# Side-chain replacements in an antibody Fv against a TlpA family reductase

A tryptophan sits just ahead of the paired cysteines of our target, a TlpA family protein disulfide reductase. Nearby loops and helices complete the site, which an antibody Fv covers. All structures and binding changes here are computational predictions, not laboratory observations.

Target sequence: MKRFAIGLAIIGSTLLNAQAIDNIVAKNIEGKNVALKDMNNEKPLVMSFWATWCLPCMEELNVVNENLEEWKKERDFDFVAVSTDDPRTVAKVKTVVKGKGWEFDQVLLDSSQSIKRQLNVNNVPTTLVYYKNKLVYSHVGYVPGDEVTLFEELKKLQ

Starting Fv: VH: EVQLVQSGAEVKKPGESLKISCKGSGYTFTSYYIGWVRQMPGKGLEWMGMIAAKYDIDYYSEKFKVQVTISADKSISTAYLQWSSLKASDTAMYYCARGSEDNPFLFDYWGQGTLVTVSS VL: DIVMTQTPLSLSVTPGQPASISCRSSQSDVDSGGNIQPHWYLQKPGQSPQLLIYEISNRASGVPDRFSGSGSGTDFTLKISRVEAEDVGVYYCMQDYGPFATFGQGTKVEIK

Here is the predicted structure of the unmutated complex.
């Protein structure tokens, strides 16, 4: 996707099939296979779609990383960054993550962009939240403050 | 006022190195991308690559990725295009252009161009 | 890589008459995994290129409304409703794909 998205939040939509992630397995930046069904458990799963060439993605992920420990103490969740870098740029992903010191629960590689397509993610950045096998939050784009809105929505989940 | 000012024309011989510059002013340099575009004599535009100076991240078209290096010095708001060993086929006009944070390929301001001539 | 193919490569237009330039993408939205929404640039003689139209149909700041863009799928068109002397130059469509971009070959517009 060629443009960075302007923020749009869609809350509580059930039109996106929650079962869509049960069959997803992706390699992380350490080369291990990660099954999303194993993370789709008792706590919310936040999936943040990004790319190494996406400046607003980088801004968002930096801010999330800065707040992650404190937020998890108040309301626990898993945070997974999903790189949409294709084979021409995927090699940069690990270097960027390590250079920024991001300590997310997982950083997954979607170099074929099959996960992006399966979940109907057209633009980066895009944030999806799954909870109890349902898509409960969807937001396209990033402007400063969107990360606070995300955490407020996570706190509402029972 | 936004400006991109490029270094002056160059006359070089094959095998020589070269580094040309693009200095941005009138805006926050690190909030934007700098792209490089080649135009061979009498030919069309070719996108070469770009850099996001804020994070020191650069990307190249496949055609140019082993031929040039793109870099930036954000302390002086300047991007660079560099060859380690010029060829006669590198004779061209080279433009820099500013891409926005939201879309790096909306080139709203362009440098004046740097003519590079490589001949024996 | 996406290839952008322009037709015609050259136009000779009587002042005041319309002009139309086609740009065809080698990949569709489905094949590329994203939106094909080309931009258009004009390079007037002796000048640097300038942005004319972005994302198919949006005019850049200061661009007269005689310029319009349209298209979908793989086929896109730039139209000039009444060509004026200042419109002479080479028109390029350009498509980006992830962090990469590619220009069409260019269409030279001249006044006859």
């Amino acid at each position: 996707m060629k443009r960075f998205a302007i923020g749009l939040a869609i809350i509580g939509s059930t039109l996106l099939n929650a079962q869509a992630i049960d069959n997803i397995v992706a390699k992380n930046i350490e080369g291990k296979n990660v099954a999303l069904k194993d993370m789709n458990n008792e706590k919310p799963l936040v999936m943040s779609f990004w790319a190494t060439w996406c400046l607003p993605c980088m801004e968002e992920l930096n801010v999330v990383n800065e707040n992650l420990e404190e937020w998890k103490k108040e309301r626990d969740f898993d945070f997974v960054a999903v790189s949409t870098d294709d084979p021409r740029t995927v090699a940069k992903v690990k270097t960027v993550v390590k250079g920024k010191g991001w300590e997310f629960d997982q950083v997954l590689l979607d170099s074929s962009q099959s996960i992006k397509r399966q979940l109907n993610v057209n633009n980066v950045p895009t944030t999806l939240v799954y909870y109890k096998n349902k898509l409960v939050y969807s937001h396209v784009g990033y402007v400063p403050g969107d990360e606070v809105t995300l955490f407020e929505e996570l706190k509402k989940l029972q | 006022e936004v400006q991109l000012v490029q270094s002056g024309a160059e006359v070089k011989k094959p095998g020589e190195s070269l580094k040309i510059s693009c200095k941005g002013s009138g805006y926050t340099f690190t909030s934007y991308y700098i792209g490089w575009v080649r135009q061979m004599p009498g030919k069309g535009l070719e996108w070469m690559g770009m850099i996001a100076a804020k994070y020191d991240i650069d990307y190249y078209s496949e055609k140019f990725k082993v031929q040039v290096t793109i870099s930036a010095d954000k302390s002086i708001s300047t991007a660079y295009l560099q060859w380690s060993s010029l060829k006669a086929s590198d004779t061209a006009m080279y433009y820099c252009a500013r891409g926005s944070e939201d879309n790096p390929f909306l080139f709203d301001y362009w440098g004046q161009g740097t003519l590079v001539t490589v001949s024996s | 890589d996406i290839v952008m193919t322009q037709t015609p490569l050259s136009l000779s237009v009587t002042p005041g008459q319309p002009a139309s330039i086609s740009c065809r993408s080698s990949q569709s939205d489905v094949d590329s995994g994203g939106n094909i929404q080309p931009h258009w640039y004009l390079q007037k003689p002796g000048q640097s290129p300038q942005l004319l139209i972005y994302e198919i149909s949006n005019r850049a700041s200061g661009v007269p409304d005689r310029f319009s863009g349209s298209g979908s799928g793989t086929d896109f068109t730039l139209k000039i409703s009444r060509v004026e002397a200042e419109d002479v130059g080479v028109y390029y469509c350009m498509q980006d794909y992830g962090p990469f971009a590619t220009f069409g070959q260019g269409t030279k517009v001249e006044i006859k």

Numbering runs sequentially along each chain, following no antibody scheme; the target's tryptophan is W53. Each round makes one replacement in the current lead, initially the starting Fv, and is judged against it.

## Round 1: Light-chain P99R

Following light-chain P99R, the Fv is predicted to bind far less tightly. This CDR-L3 proline rests against target W53 and T89. With arginine, the complex cannot be modelled reliably, so we can only infer that a compact, rigid ring fits better than a long, charged chain. Proline stays.

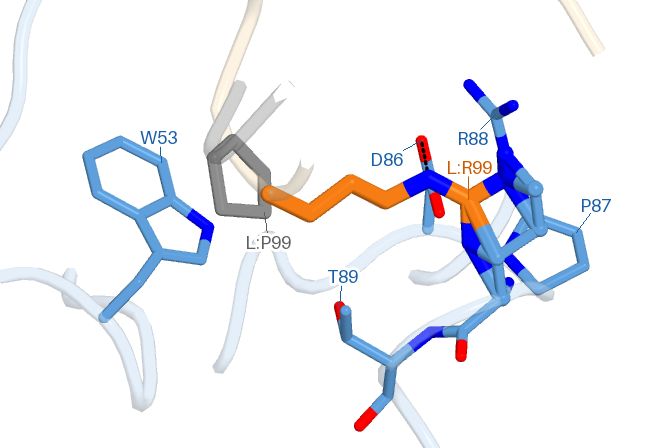
Light-chain P99R, with the old side chain gray, the new one orange, and target W53, D86, P87, R88 and T89 blue. These views use one predicted model apiece and draw its polar contacts as dashes; the text counts only contacts that most of the models share.

## Round 2: Light-chain Y97D

In the light-chain Y97D variant, predicted recognition is far better. The CDR-L3 tyrosine lies against target R88, whereas aspartate forms a salt bridge with it. Pairing the arginine's charge is apparently worth more than covering it with a ring. This variant becomes the current lead.

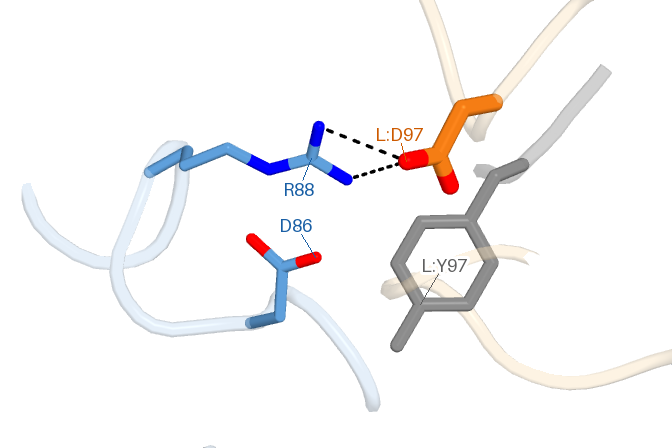
Light-chain Y97D beside target D86 and R88.

## Round 3: Heavy-chain Y59H

In silico, heavy-chain Y59H should lower affinity. This CDR-H2 tyrosine hydrogen-bonds to target T52 and to the backbone of T52 and W53, while leaning on W53, T89 and K92. Histidine keeps the packing but loses those bonds, probably because it cannot reach as far. We keep tyrosine.

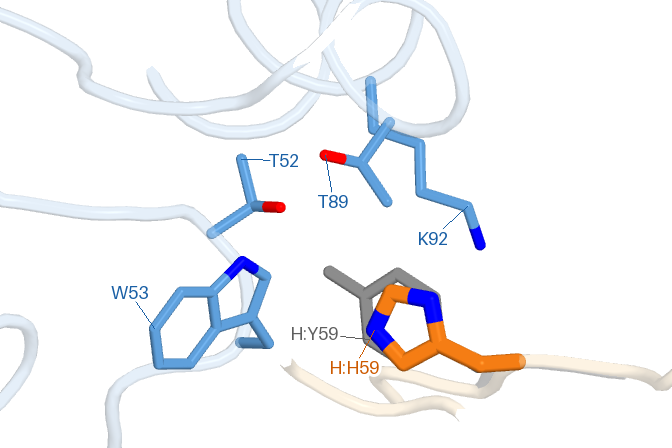
Heavy-chain Y59H among target T52, W53, T89 and K92.

## Round 4: Heavy-chain Y33L

After heavy-chain Y33L, binding is expected to weaken. Both side chains touch target L55 from CDR-H1, but leucine cannot supply tyrosine's hydrogen bonds to the backbone of target W53 and L55. The Fv also shifts: heavy-chain A52 leaves target L55, heavy-chain Y59 loses its bond to target W53, and light-chain D1 gains a salt bridge with target R88. The tyrosine plausibly helps seat the Fv, and it remains.

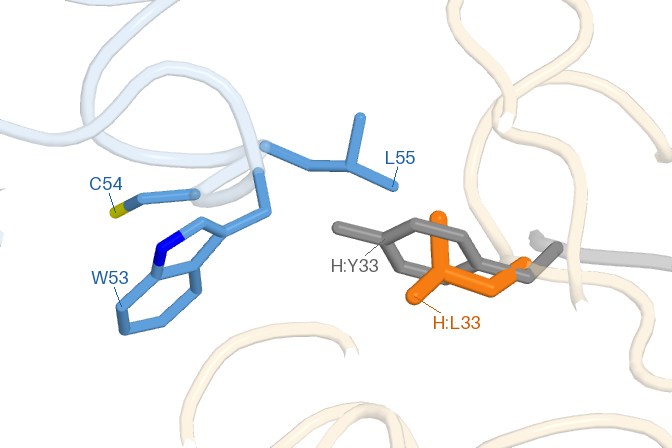
Heavy-chain Y33L with target W53, C54 and L55.

## Round 5: Light-chain D31K

With light-chain D31K, modelled recognition improves. The CDR-L1 aspartate only grazes target D86 and R88; lysine lies along R88 and makes a backbone hydrogen bond with Q113. Light-chain S32 gains a backbone bond to target K116, although light-chain D97 now approaches the like-charged target D86 and heavy-chain A52 leaves target L55. Closer engagement of CDR-L1 may outweigh these costs. K31 joins the current lead.

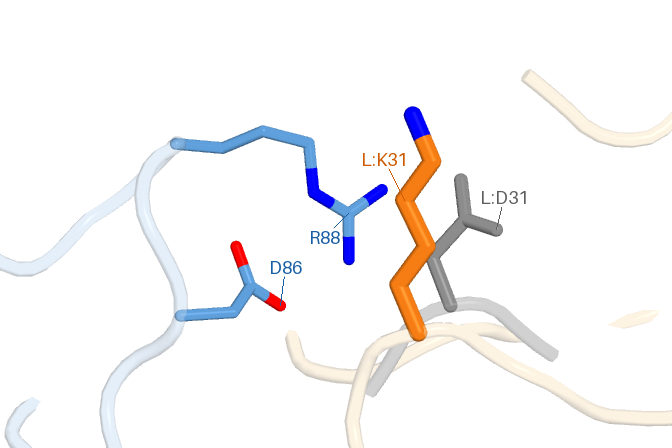
Light-chain D31K near target D86 and R88.

## Round 6: Heavy-chain E101P

By computation, heavy-chain E101P should raise affinity. This CDR-H3 glutamate has no stable target contact, and proline merely brushes target P56. Elsewhere, heavy-chain Y33 and A52 regain contacts with target L55, and heavy-chain Y55 meets target E59, while hydrogen bonds from heavy-chain Y59 to target W53 and light-chain S32 to target Q113 disappear.

The glutamate lies near target E59 in the starting complex, so removing its charge may help, as may stiffening the loop. We carry P101 forward.

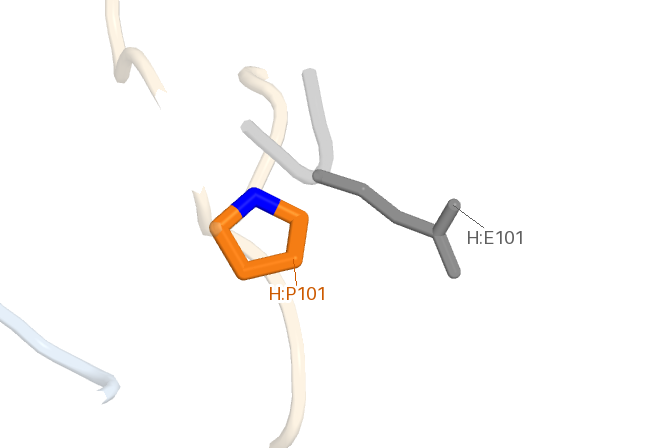
Heavy-chain E101P, with no target residue near enough to draw.

## Round 7: Light-chain D97P

Following light-chain D97P, predicted binding is much weaker. Aspartate holds target R88 through a salt bridge and a backbone hydrogen bond; proline, lacking both charge and a backbone NH, scarcely reaches it. Light-chain K31 and S32 lose their contacts with target R88 and K116, and heavy-chain Y55 its bond to target K100, though heavy-chain P104 meets target W53. D97 seems to anchor this region and is retained.

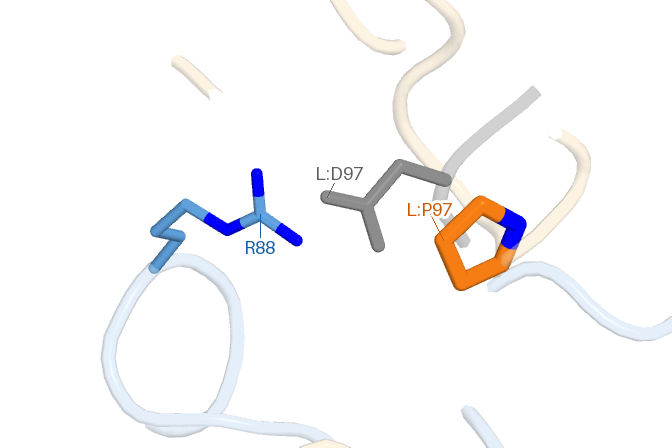
Light-chain D97P opposite target R88.

## Round 8: Light-chain G98A

In the light-chain G98A variant, computed recognition is about the same. The CDR-L3 glycine skims target W53 and R88. Alanine settles against W53 and makes a backbone hydrogen bond to R88, while light-chain D97 no longer crowds target D86. The contacts do not explain why no benefit follows. Glycine stays.

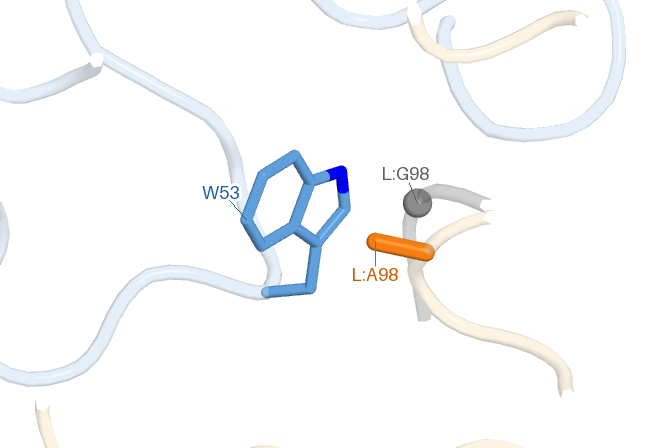
Light-chain G98A next to target W53.

## Round 9: Heavy-chain D102E

In the model, heavy-chain D102E should leave affinity essentially unaltered. Neither acid maintains contact with the target from this CDR-H3 position, so the extra methylene presumably has little to act on. The current lead keeps D102.

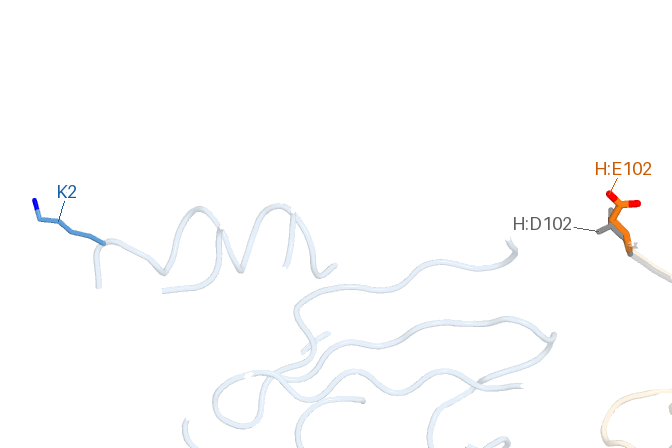
Heavy-chain D102E with target K2.

## Round 10: Light-chain G98L

After light-chain G98L, the Fv is expected to bind about as tightly as the current lead. Like alanine, leucine turns glycine's marginal contacts into packing against target W53 and a backbone bond to R88. The larger group appears tolerated but unrewarded, and is not adopted.

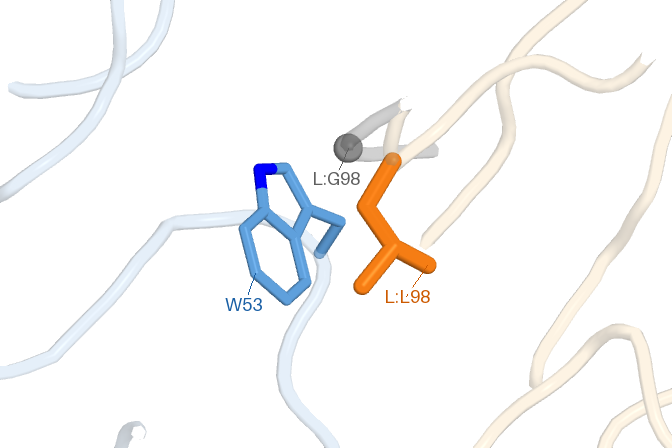
Light-chain G98L beside target W53.

## Round 11: Light-chain K31Y

With light-chain K31Y, predicted recognition holds level. Lysine contacts target R88, while tyrosine spreads across D86, P87 and R88. Since a neutral ring serves as well, the gain in round 5 may reflect removing an acid or adding packing more than adding positive charge. Lysine remains.

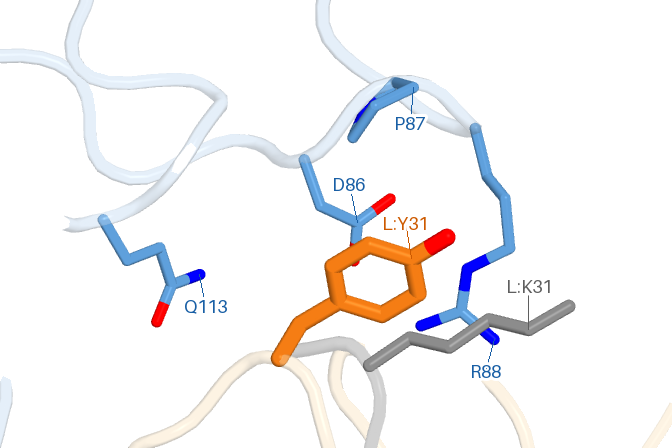
Light-chain K31Y among target D86, P87, R88 and Q113.

## Round 12: Heavy-chain T30Y

In silico, heavy-chain T30Y should make little difference to affinity. This CDR-H1 threonine only just reaches target L55, and tyrosine finds no lasting partner. The position seems peripheral, and we keep threonine.

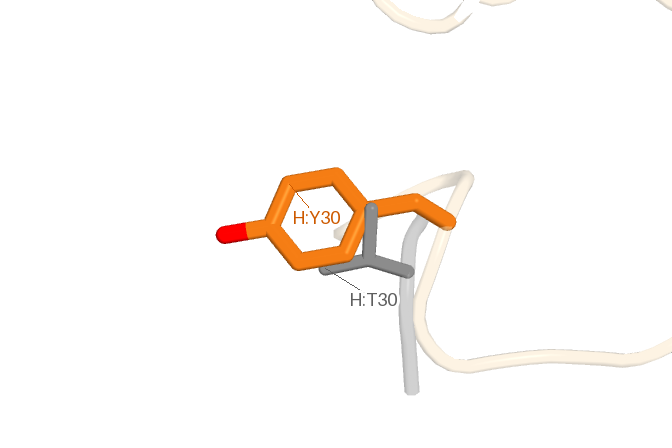
Heavy-chain T30Y, with no target residue within drawing range.

## Round 13: Light-chain F100Y

Following light-chain F100Y, modelled binding is about as tight as before. Either ring rests on target R88 and T89 from CDR-L3, which suggests that the added hydroxyl contributes little. Phenylalanine stays.

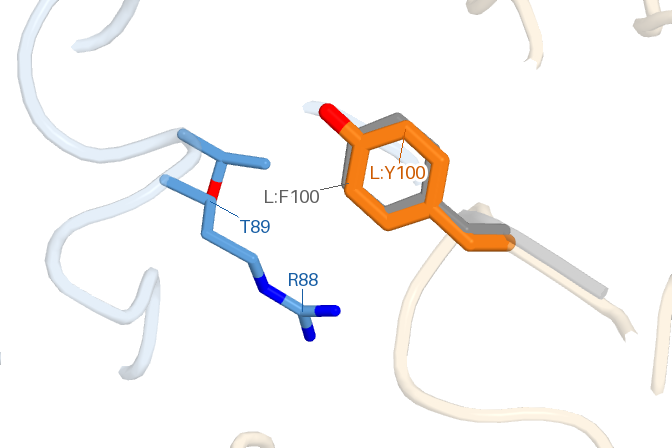
Light-chain F100Y with target R88 and T89.

## Round 14: Light-chain G98I

In the light-chain G98I variant, recognition is predicted to be much the same. Where glycine hardly engages, isoleucine contacts target R3, F4 and W53 and makes a backbone bond to R88. Light-chain S32 switches its backbone bond from target K116 to Q113. More contact again brings no predicted advantage, so glycine is kept.

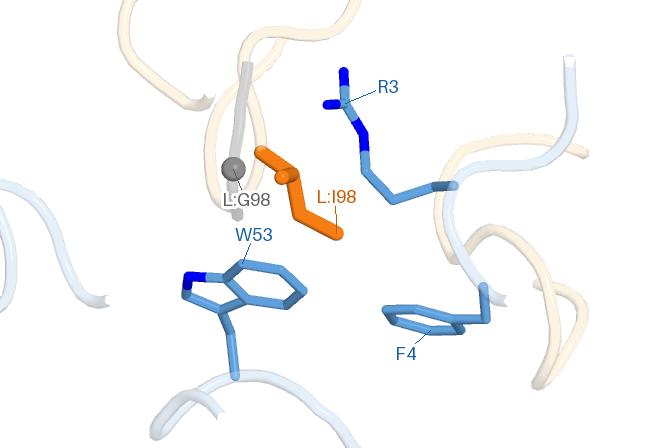
Light-chain G98I near target R3, F4 and W53.

## Round 15: Heavy-chain Y55F

By computation, heavy-chain Y55F should have little effect on affinity. In CDR-H2, phenylalanine preserves tyrosine's packing against target L55, M58, E59 and K100 and its backbone bond to K100, giving up only N62. The hydroxyl appears dispensable on this helical surface. The current lead retains tyrosine.

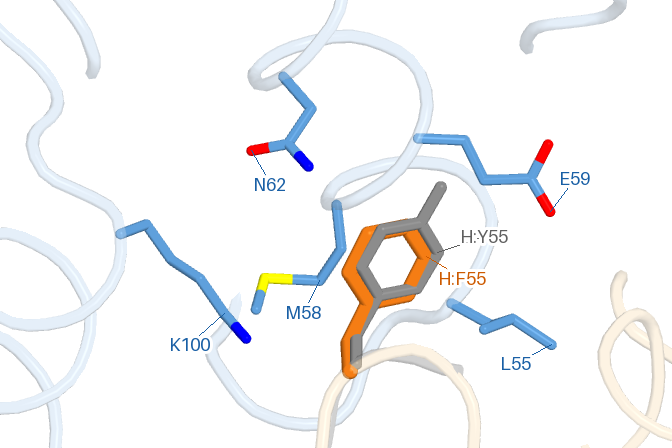
Heavy-chain Y55F among target L55, M58, E59, N62 and K100.

## Round 16: Heavy-chain Y59R

After heavy-chain Y59R, the Fv is expected to bind far more weakly. Arginine still touches target W53 but loses tyrosine's hydrogen bond to T52 and its packing against T89 and K92. Heavy-chain Y55 also loses its bond to target K100, and light-chain K31 leaves target R88. A flexible cation probably suits the neighborhood of target K92 poorly, whereas histidine at least preserves the packing. Tyrosine stays.

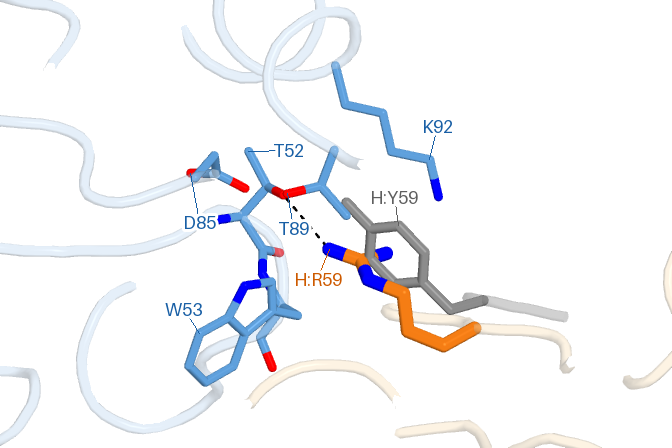
Heavy-chain Y59R with target T52, W53, D85, T89 and K92.

## The resulting design

The best design combines light-chain Y97D and D31K with heavy-chain E101P. Its predicted binding is far better than that of the starting Fv, and its interface is modelled with confidence.

Final Fv: VH: EVQLVQSGAEVKKPGESLKISCKGSGYTFTSYYIGWVRQMPGKGLEWMGMIAAKYDIDYYSEKFKVQVTISADKSISTAYLQWSSLKASDTAMYYCARGSPDNPFLFDYWGQGTLVTVSS VL: DIVMTQTPLSLSVTPGQPASISCRSSQSDVKSGGNIQPHWYLQKPGQSPQLLIYEISNRASGVPDRFSGSGSGTDFTLKISRVEAEDVGVYYCMQDDGPFATFGQGTKVEIK

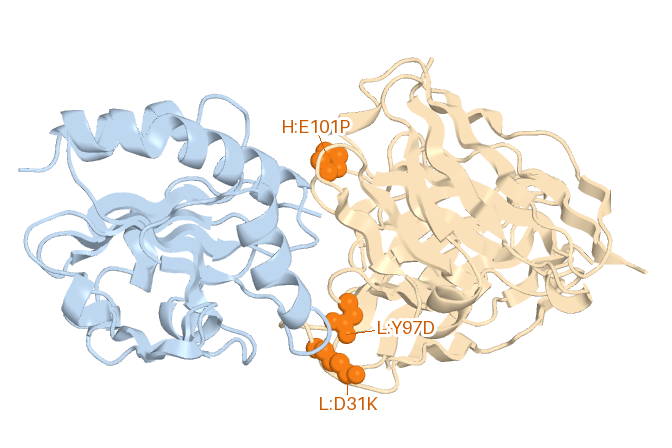
The whole final complex, with the target pale blue, the Fv pale orange, and side chains that differ from the start as orange spheres.

## What this target wants

Around target R88, the predictions favor aspartate at light-chain 97 for a salt bridge, lysine or tyrosine over aspartate at light-chain 31, and either phenylalanine or tyrosine at light-chain 100.

Around target T52, W53 and L55, they favor hydrogen-bonding tyrosines at heavy-chain 33 and 59, with proline at light-chain 99. On the helical surface, either tested ring serves at heavy-chain 55, and proline is preferred to glutamate at heavy-chain 101.

The predictions argue against arginine at light-chain 99 or heavy-chain 59, proline at light-chain 97, and shorter side chains that sacrifice the hydrogen bonds of heavy-chain Y33 and Y59. Added bulk at light-chain 98, heavy-chain 30 or heavy-chain 102 is tolerated but offers no predicted gain.